The target was the ubiquinol-cytochrome c reductase iron-sulfur subunit from the Bacteroidota/Chlorobiota group, or possibly one domain of it: MEKANFNRRDFLKTSFKTIAVGTVALSALDIKKILASEIQEGTGIQKVINLADYPDLGSVGGSAMIGGKTIVIRTGGSKFIALNITCTHKKCDVEYNGSGFECPCHGSTYDGSGKVTNGPAKKNLKSYKTTYNEAENSLTINM

The starting design was a minibinder of 66 residues: DMVREILRILYELFVRLMESEGASEYMIEYMRRVYEEFVREYEERGRVNLHLFYYKILRLYRNLSQ

A model of the two together, with the target as the first chain:
């Protein structure tokens, strides 16, 4: 029973077979999208989203991922926060829990606005300016 | 019970991967908390979102590259 070479491919194959037994299906394309870091963040790039395409942003307190690294949170009727989820300690992705963020790699925490609250991180999450267009029901994110 | 077994197998496979990759003690404990939350949800409600559990594993999988 020696498993000297249990690697990422072995994990992905075995875990995919296991979850397929318990569910209707996950496609290989869905898994590939989750595993691929699709970072389309460039300095000075605007991203415009139609809020009708993001129903979780329809309520205050709701949130949605925009691309692979940006979370948008609706904080008021016309107010939004956009934050990069890259931990400011060692580049892990932080996890949002509805009120704040926790980095699973080393335990840094941030409040709901991305302000660091516990180390080892020492800097706030990167934030992006947003502009809400009420007439178009759209949000512009300046990345 | 098949759902509980699927949760356990996925968790143990990922723990094995994390250990072989030298993941931090914090990350290993973080994953244990996630697993215990899903087991508790299943025990309390008789159902649990297996798709969401696997997605949480895959997000942590990405973090192994730091």
């Amino acid at each position: 029973m020696e498993k000297a070479n249990f690697n990422r491919r072995d994990f992905l194959k075995t875990s995919f077979k296991t979850i397929a037994v318990g569910t209707v299906a996950l496609s290989a394309l869905d898994i590939k999208k989750i595993l691929a870091s699709e970072i389309q963040e460039g300095t000075g790039i605007q991203k415009v989203i139609n809020l009708a395409d993001y129903p979780d942003l329809g309520s205050v307190g709701g949130s949605a991922m925009i691309g692979g690294k940006t979370i948008v949170i609706r904080t008021g009727g016309s107010k939004f926060i956009a934050l990069n989820i890259t931990c400011t300690h060692k580049k892990c992705d932080v996890e949002y829990n509805g009120s704040g963020f926790e980095c699973p790699c080393h335990g840094s925490t941030y409040d709901g606005s991305g302000k660091v609250t516990n180390g080892p991180a020492k800097k706030n999450l990167k934030s992006y300016k947003t502009t809400y267009n009420e007439a178009e029901n759209s949000l512009t994110i300046n990345m | 019970d098949m759902v509980r077994e699927i949760l356990r197998i996925l968790y143990e496979l990922f723990v094995r991967l994390m250990e072989s990759e030298g993941a931090s003690e914090y990350m290993i404990e973080y994953m244990r908390r996630v697993y215990e939350e899903f087991v508790r949800e299943y025990e309390e409600r008789g159902r649990v979102n297996l798709h969401l559990f696997y997605y949480k594993i895959l997000r942590l999988y990405r973090n192994l590259s730091q």

The site had a largely hydrophobic helical region, including target F11, I19 and I34, and a more polar region of loops and strands, including target D93, E95, E102 and P104. Binder helix 1 lay against the first region, helix 2 met the second, and helix 3 spanned both. Every structure and effect on binding came from computation rather than experiment. Each mutant was compared with the baseline, the best design up to that point.

The first substitution, Q to R at position 66, left predicted affinity about the same. At the binder's tail, glutamine had grazed target C92, and arginine only brushed target K90 and K91. Neither made a substantial contact, and glutamine stayed.

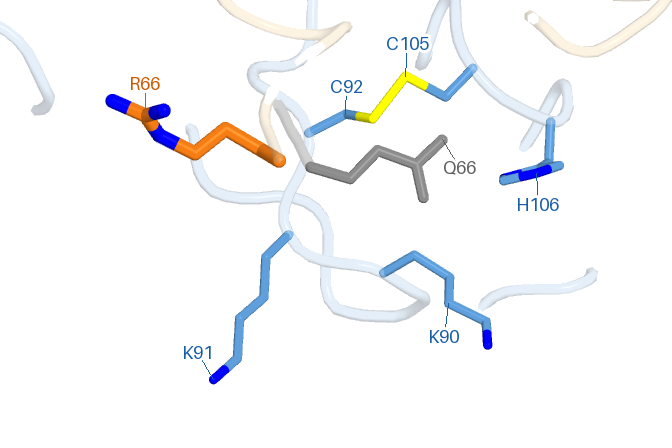
Q to R at position 66 near target K90, K91 and C92, with the old side chain gray, the new one orange and target residues blue. Each close-up shows one of several predicted models, with close polar atoms joined by dashes; a bond that most other predictions lack is treated as absent in the text.

In helix 3, R to Q at position 59 hindered modelled binding. Arginine had formed a salt bridge with target E95, which the shorter, neutral glutamine hardly reached. Losing the charge pair was the likely cost.

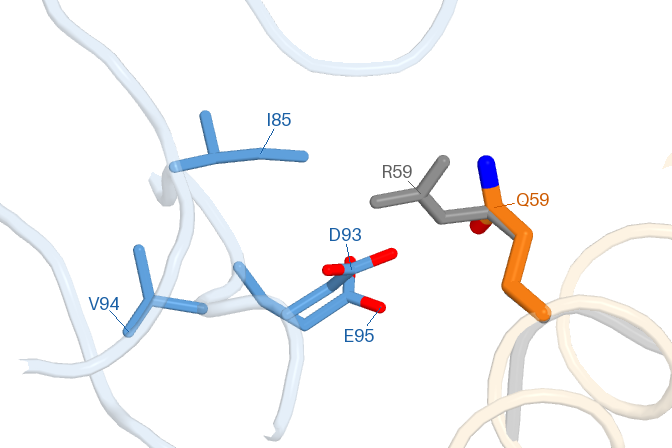
R to Q at position 59, with target D93, V94 and E95.

For R to Q at position 62, the computed verdict was strongly detrimental. This helix 3 arginine had rested against target S37 and paired with target D93, despite the positive target K69 nearby. The mutant could not be placed reliably, suggesting that arginine helped anchor the complex.

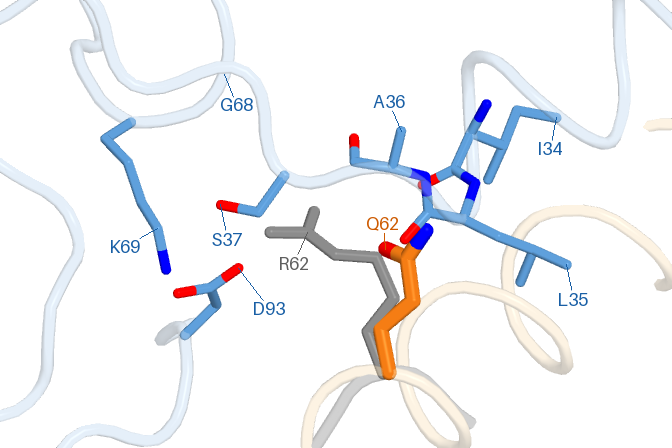
R to Q at position 62, overlaid on the earlier pose, with target S37, K69 and D93.

Set against the baseline, M to V at position 27 gave far inferior predicted binding. In helix 2, methionine had touched target C105 while its backbone hydrogen-bonded to that of target P104. No dependable pose emerged with valine, whose short, branched side chain may have suited neither the contact nor the helix.

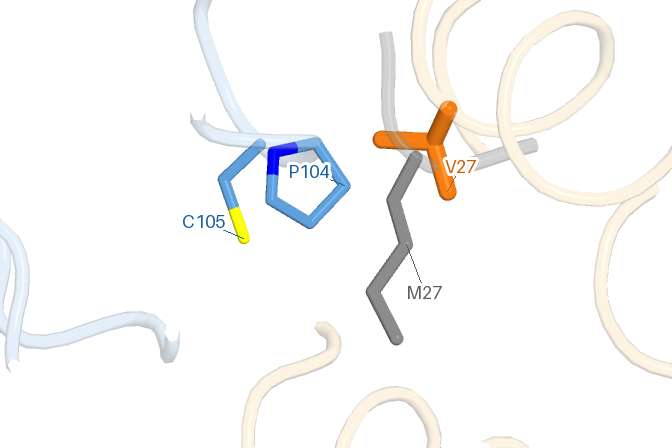
M to V at position 27, with target P104 and C105.

With L to F at position 50, the binder was expected to bind about equally well. Leucine in helix 3 had lain against target G22 and T23, whereas phenylalanine skimmed target V24. Binder I6 also left target T18, so these contacts seemed to matter little. Leucine was retained.

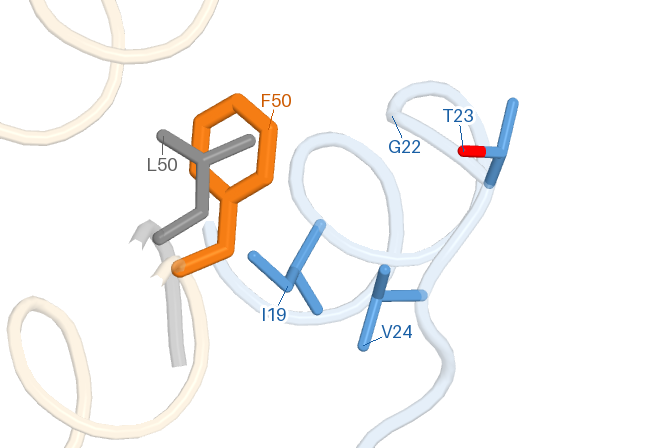
L to F at position 50, with target G22, T23 and V24.

According to the model, H to L at position 51 together with S to G at position 65 probably boosted affinity. Histidine in helix 3 had contacted target L26, and leucine reached target I19 and T23 as well. In the tail, glycine gave up serine's hydrogen bond to target R8. Broader hydrophobic packing was a plausible explanation, but neither substitution was tested alone. Both entered the baseline.

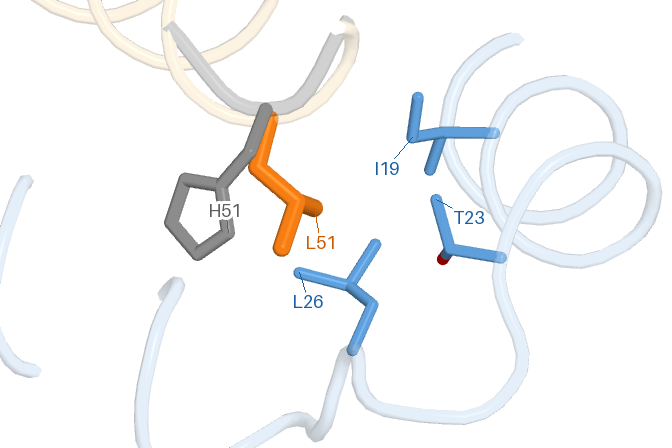
H to L at position 51, with target I19, T23 and L26.

Changing Y to L at position 55 kept predicted affinity essentially level. This helix 3 side chain traded target I34 for L35 and E38. Elsewhere, gains such as a salt bridge from binder R62 to target E41 may have offset packing lost by binder L51, Y54 and Y61. Tyrosine stayed.

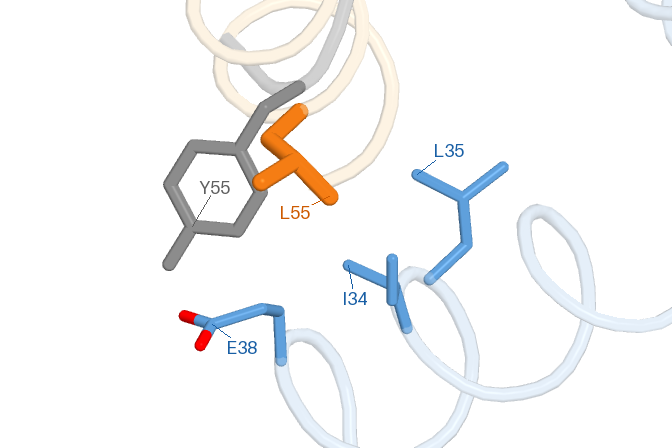
Y to L at position 55, with target I34, L35 and E38.

For this binder, Y to M at position 26 was roughly binding-neutral in the model. Methionine in helix 2 still covered target E102, P104 and G107, but lacked tyrosine's hydrogen bond to E102. The pose shifted, losing hydrogen bonds to the backbone of target P104 and C105, while new contacts, including a salt bridge from binder R33 to target E95, perhaps compensated. The baseline stood.

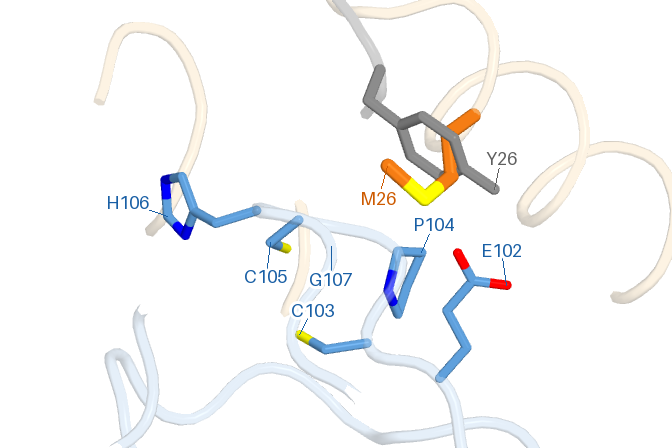
Y to M at position 26, with target E102 through G107.

The computed verdict on I to E at position 57 was detrimental. Isoleucine in helix 3 had sat against target F11, which glutamate scarcely touched. A carboxylate was presumably a poor partner for that nonpolar ring, and a new contact between binder I6 and target V21 did not make up for it.

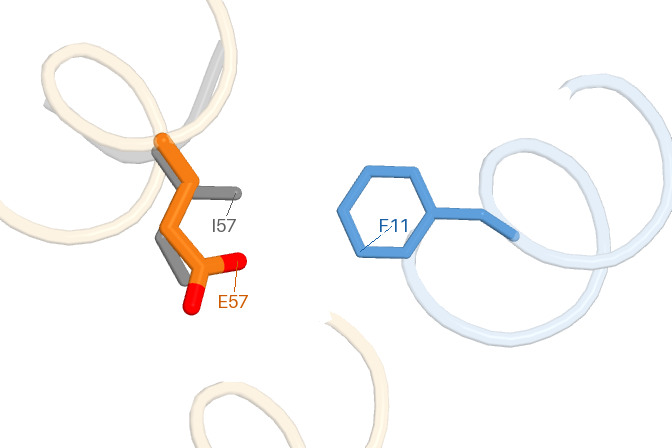
I to E at position 57, with target F11.

Compared with the baseline, R to Y at position 33 showed inferior predicted binding. Arginine in helix 2 had formed a salt bridge with target E102, while tyrosine found no lasting contact. This acidic partner apparently called for a positive side chain.

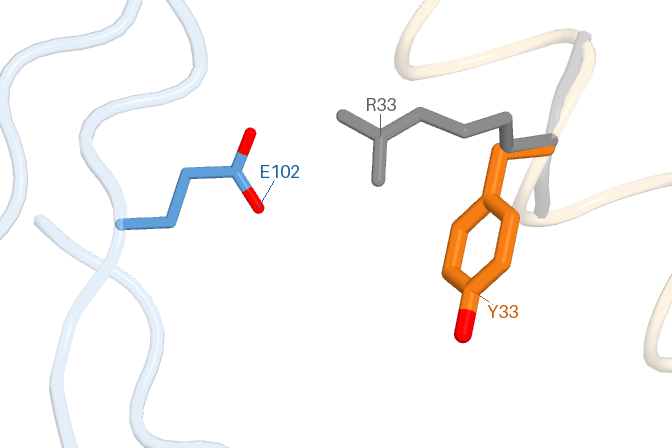
R to Y at position 33, with target E102.

With M to F at position 27 and R to A at position 62, the binder was expected to bind far worse. In this baseline, binder M27 had engaged target P104 and C105, and binder R62 had paired with target E38 and D93. The mutant had no trustworthy pose. Both positions had already proved sensitive, but their shares of this loss could not be separated.

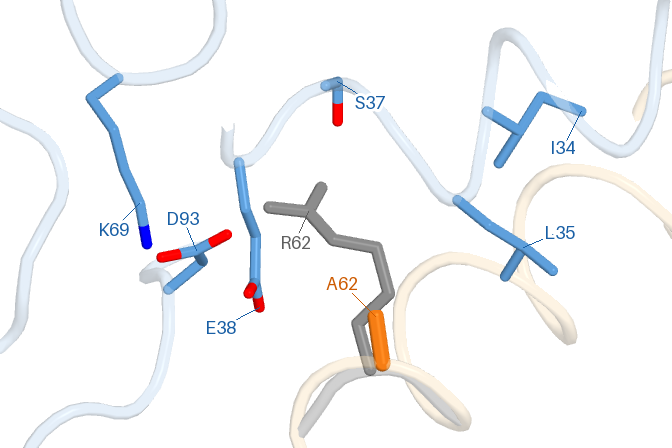
R to A at position 62, overlaid on the earlier pose, with target E38, K69 and D93.

In the model, L to K at position 10 probably raised affinity. Leucine in helix 1 had packed against target S15 and T18. Lysine kept the T18 contact and hydrogen-bonded to the S15 backbone, although binder I9, L13 and L50 lost some packing. Its long carbon chain and polar tip may have suited this partly polar surface. The substitution was carried forward.

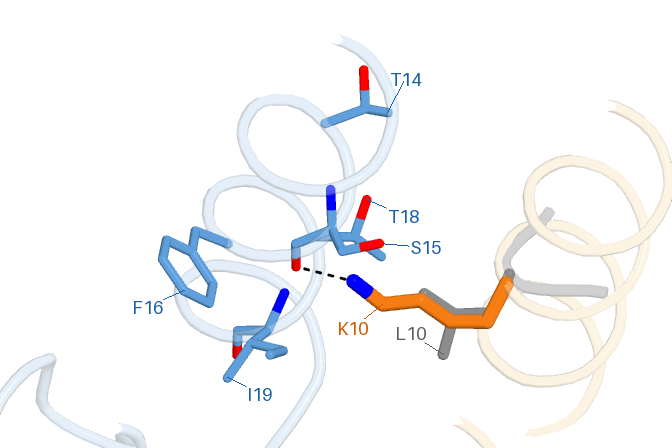
L to K at position 10, with target S15, T18 and I19.

Combining L to F at position 17 with L to F at position 50 sharply lowered predicted affinity. Binder L17 in helix 1 had nestled among target F6, N7, R8 and F11, whereas binder L50 already lacked a steady partner. Neither phenylalanine held a contact, the pose moved, and binder K10 lost its grip on target S15 and T18. The earlier neutral result at position 50 pointed toward excess bulk at 17, though that result came from a different baseline.

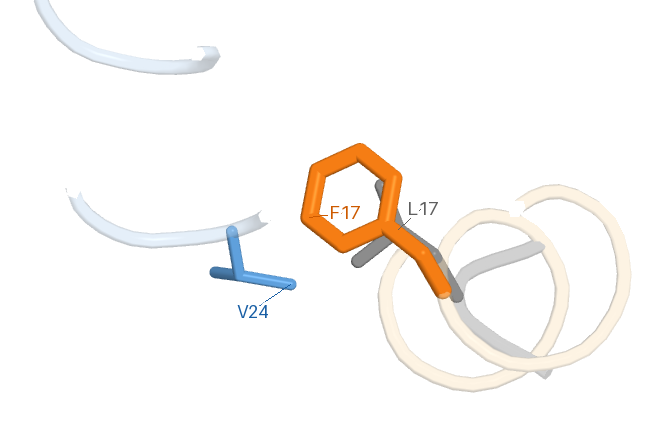
L to F at position 17, with the old binder overlaid on the new pose and target V24 drawn.

Substituting R to N at position 59 greatly hindered modelled binding. By now, arginine formed salt bridges with target E38 and E95 and a hydrogen bond to the backbone of target V94. Asparagine only grazed E95. Like glutamine before it, it probably lacked both the reach and the charge.

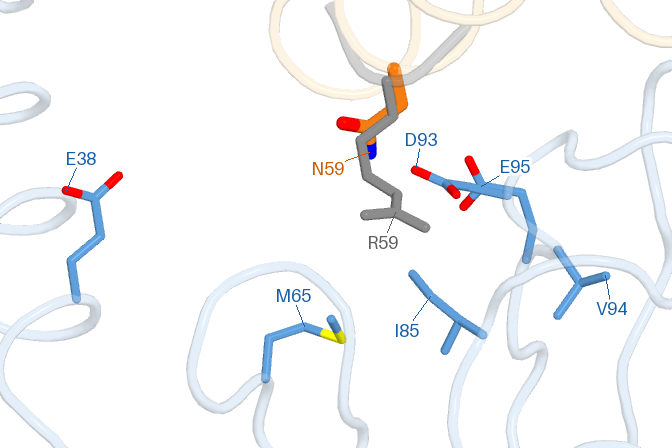
R to N at position 59, with target E38, V94 and E95.

For I to M at position 57, the predicted effect was detrimental. Methionine failed to keep isoleucine's contact with target F11. Binder L13 also left target F11 and T14, and binder K10 lost its hydrogen bond. Together with the glutamate mutant, this suggested that the position required a particular shape as well as hydrophobicity.

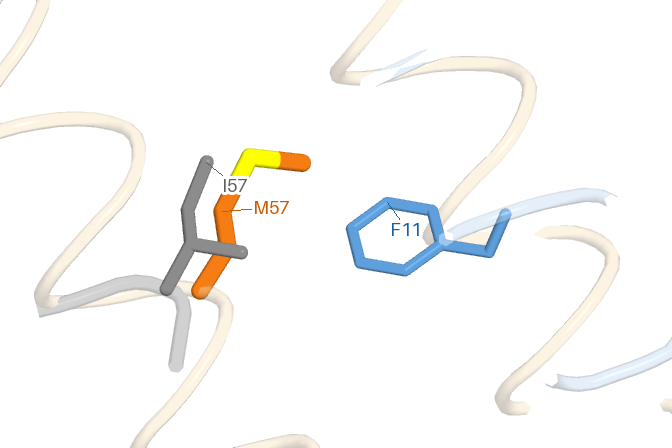
I to M at position 57, with target F11.

Set against the current baseline, Q to R at position 66 gave superior predicted binding. Glutamine now lay against target K91 and C92. Arginine kept the C92 contact and hydrogen-bonded to the K91 backbone, despite approaching the like-charged target K69. The same substitution had been neutral in the starting design, so the intervening changes may have positioned the tail to make this bond. It was kept.

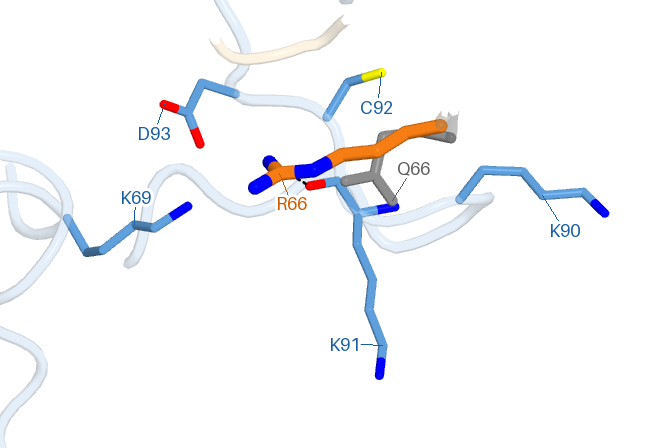
Q to R at position 66, with target K69, K91 and C92.

The best design carried L to K at position 10, H to L at position 51, S to G at position 65 and Q to R at position 66, and was predicted to bind far better than the start. Its sequence was: DMVREILRIKYELFVRLMESEGASEYMIEYMRRVYEEFVREYEERGRVNLLLFYYKILRLYRNLGR

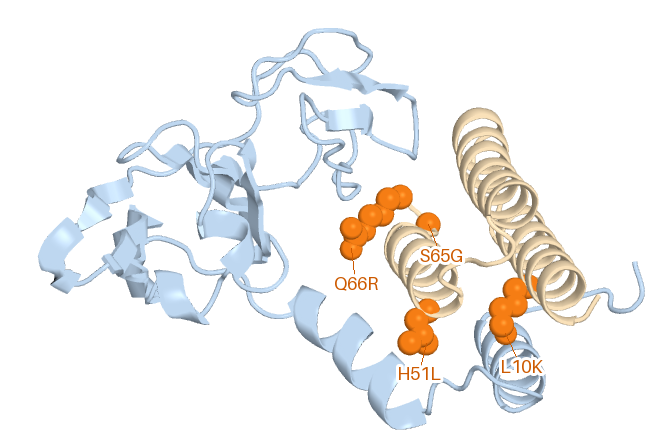
The final complex, with the target pale blue, the binder pale orange and side chains differing from the start as orange spheres.

Overall, the predictions favored arginines at binder positions 33, 59 and 62, facing acidic target residues such as E102, E95 and E38. They favored well-fitted nonpolar side chains at binder I57 and probably L17, around target F11, and at binder M27, against target P104 and C105. Long hydrogen-bond donors at binder positions 10 and 66 were preferred when they reached the target backbone, while binder L51 and G65 were supported only as a pair. Binder positions 26, 50 and 55 tolerated the single hydrophobic replacements tried. The changes to avoid, by these predictions, were neutralizing the salt-bridging arginines, placing a negative charge beside target F11, and reshaping the close-fitting nonpolar side chains.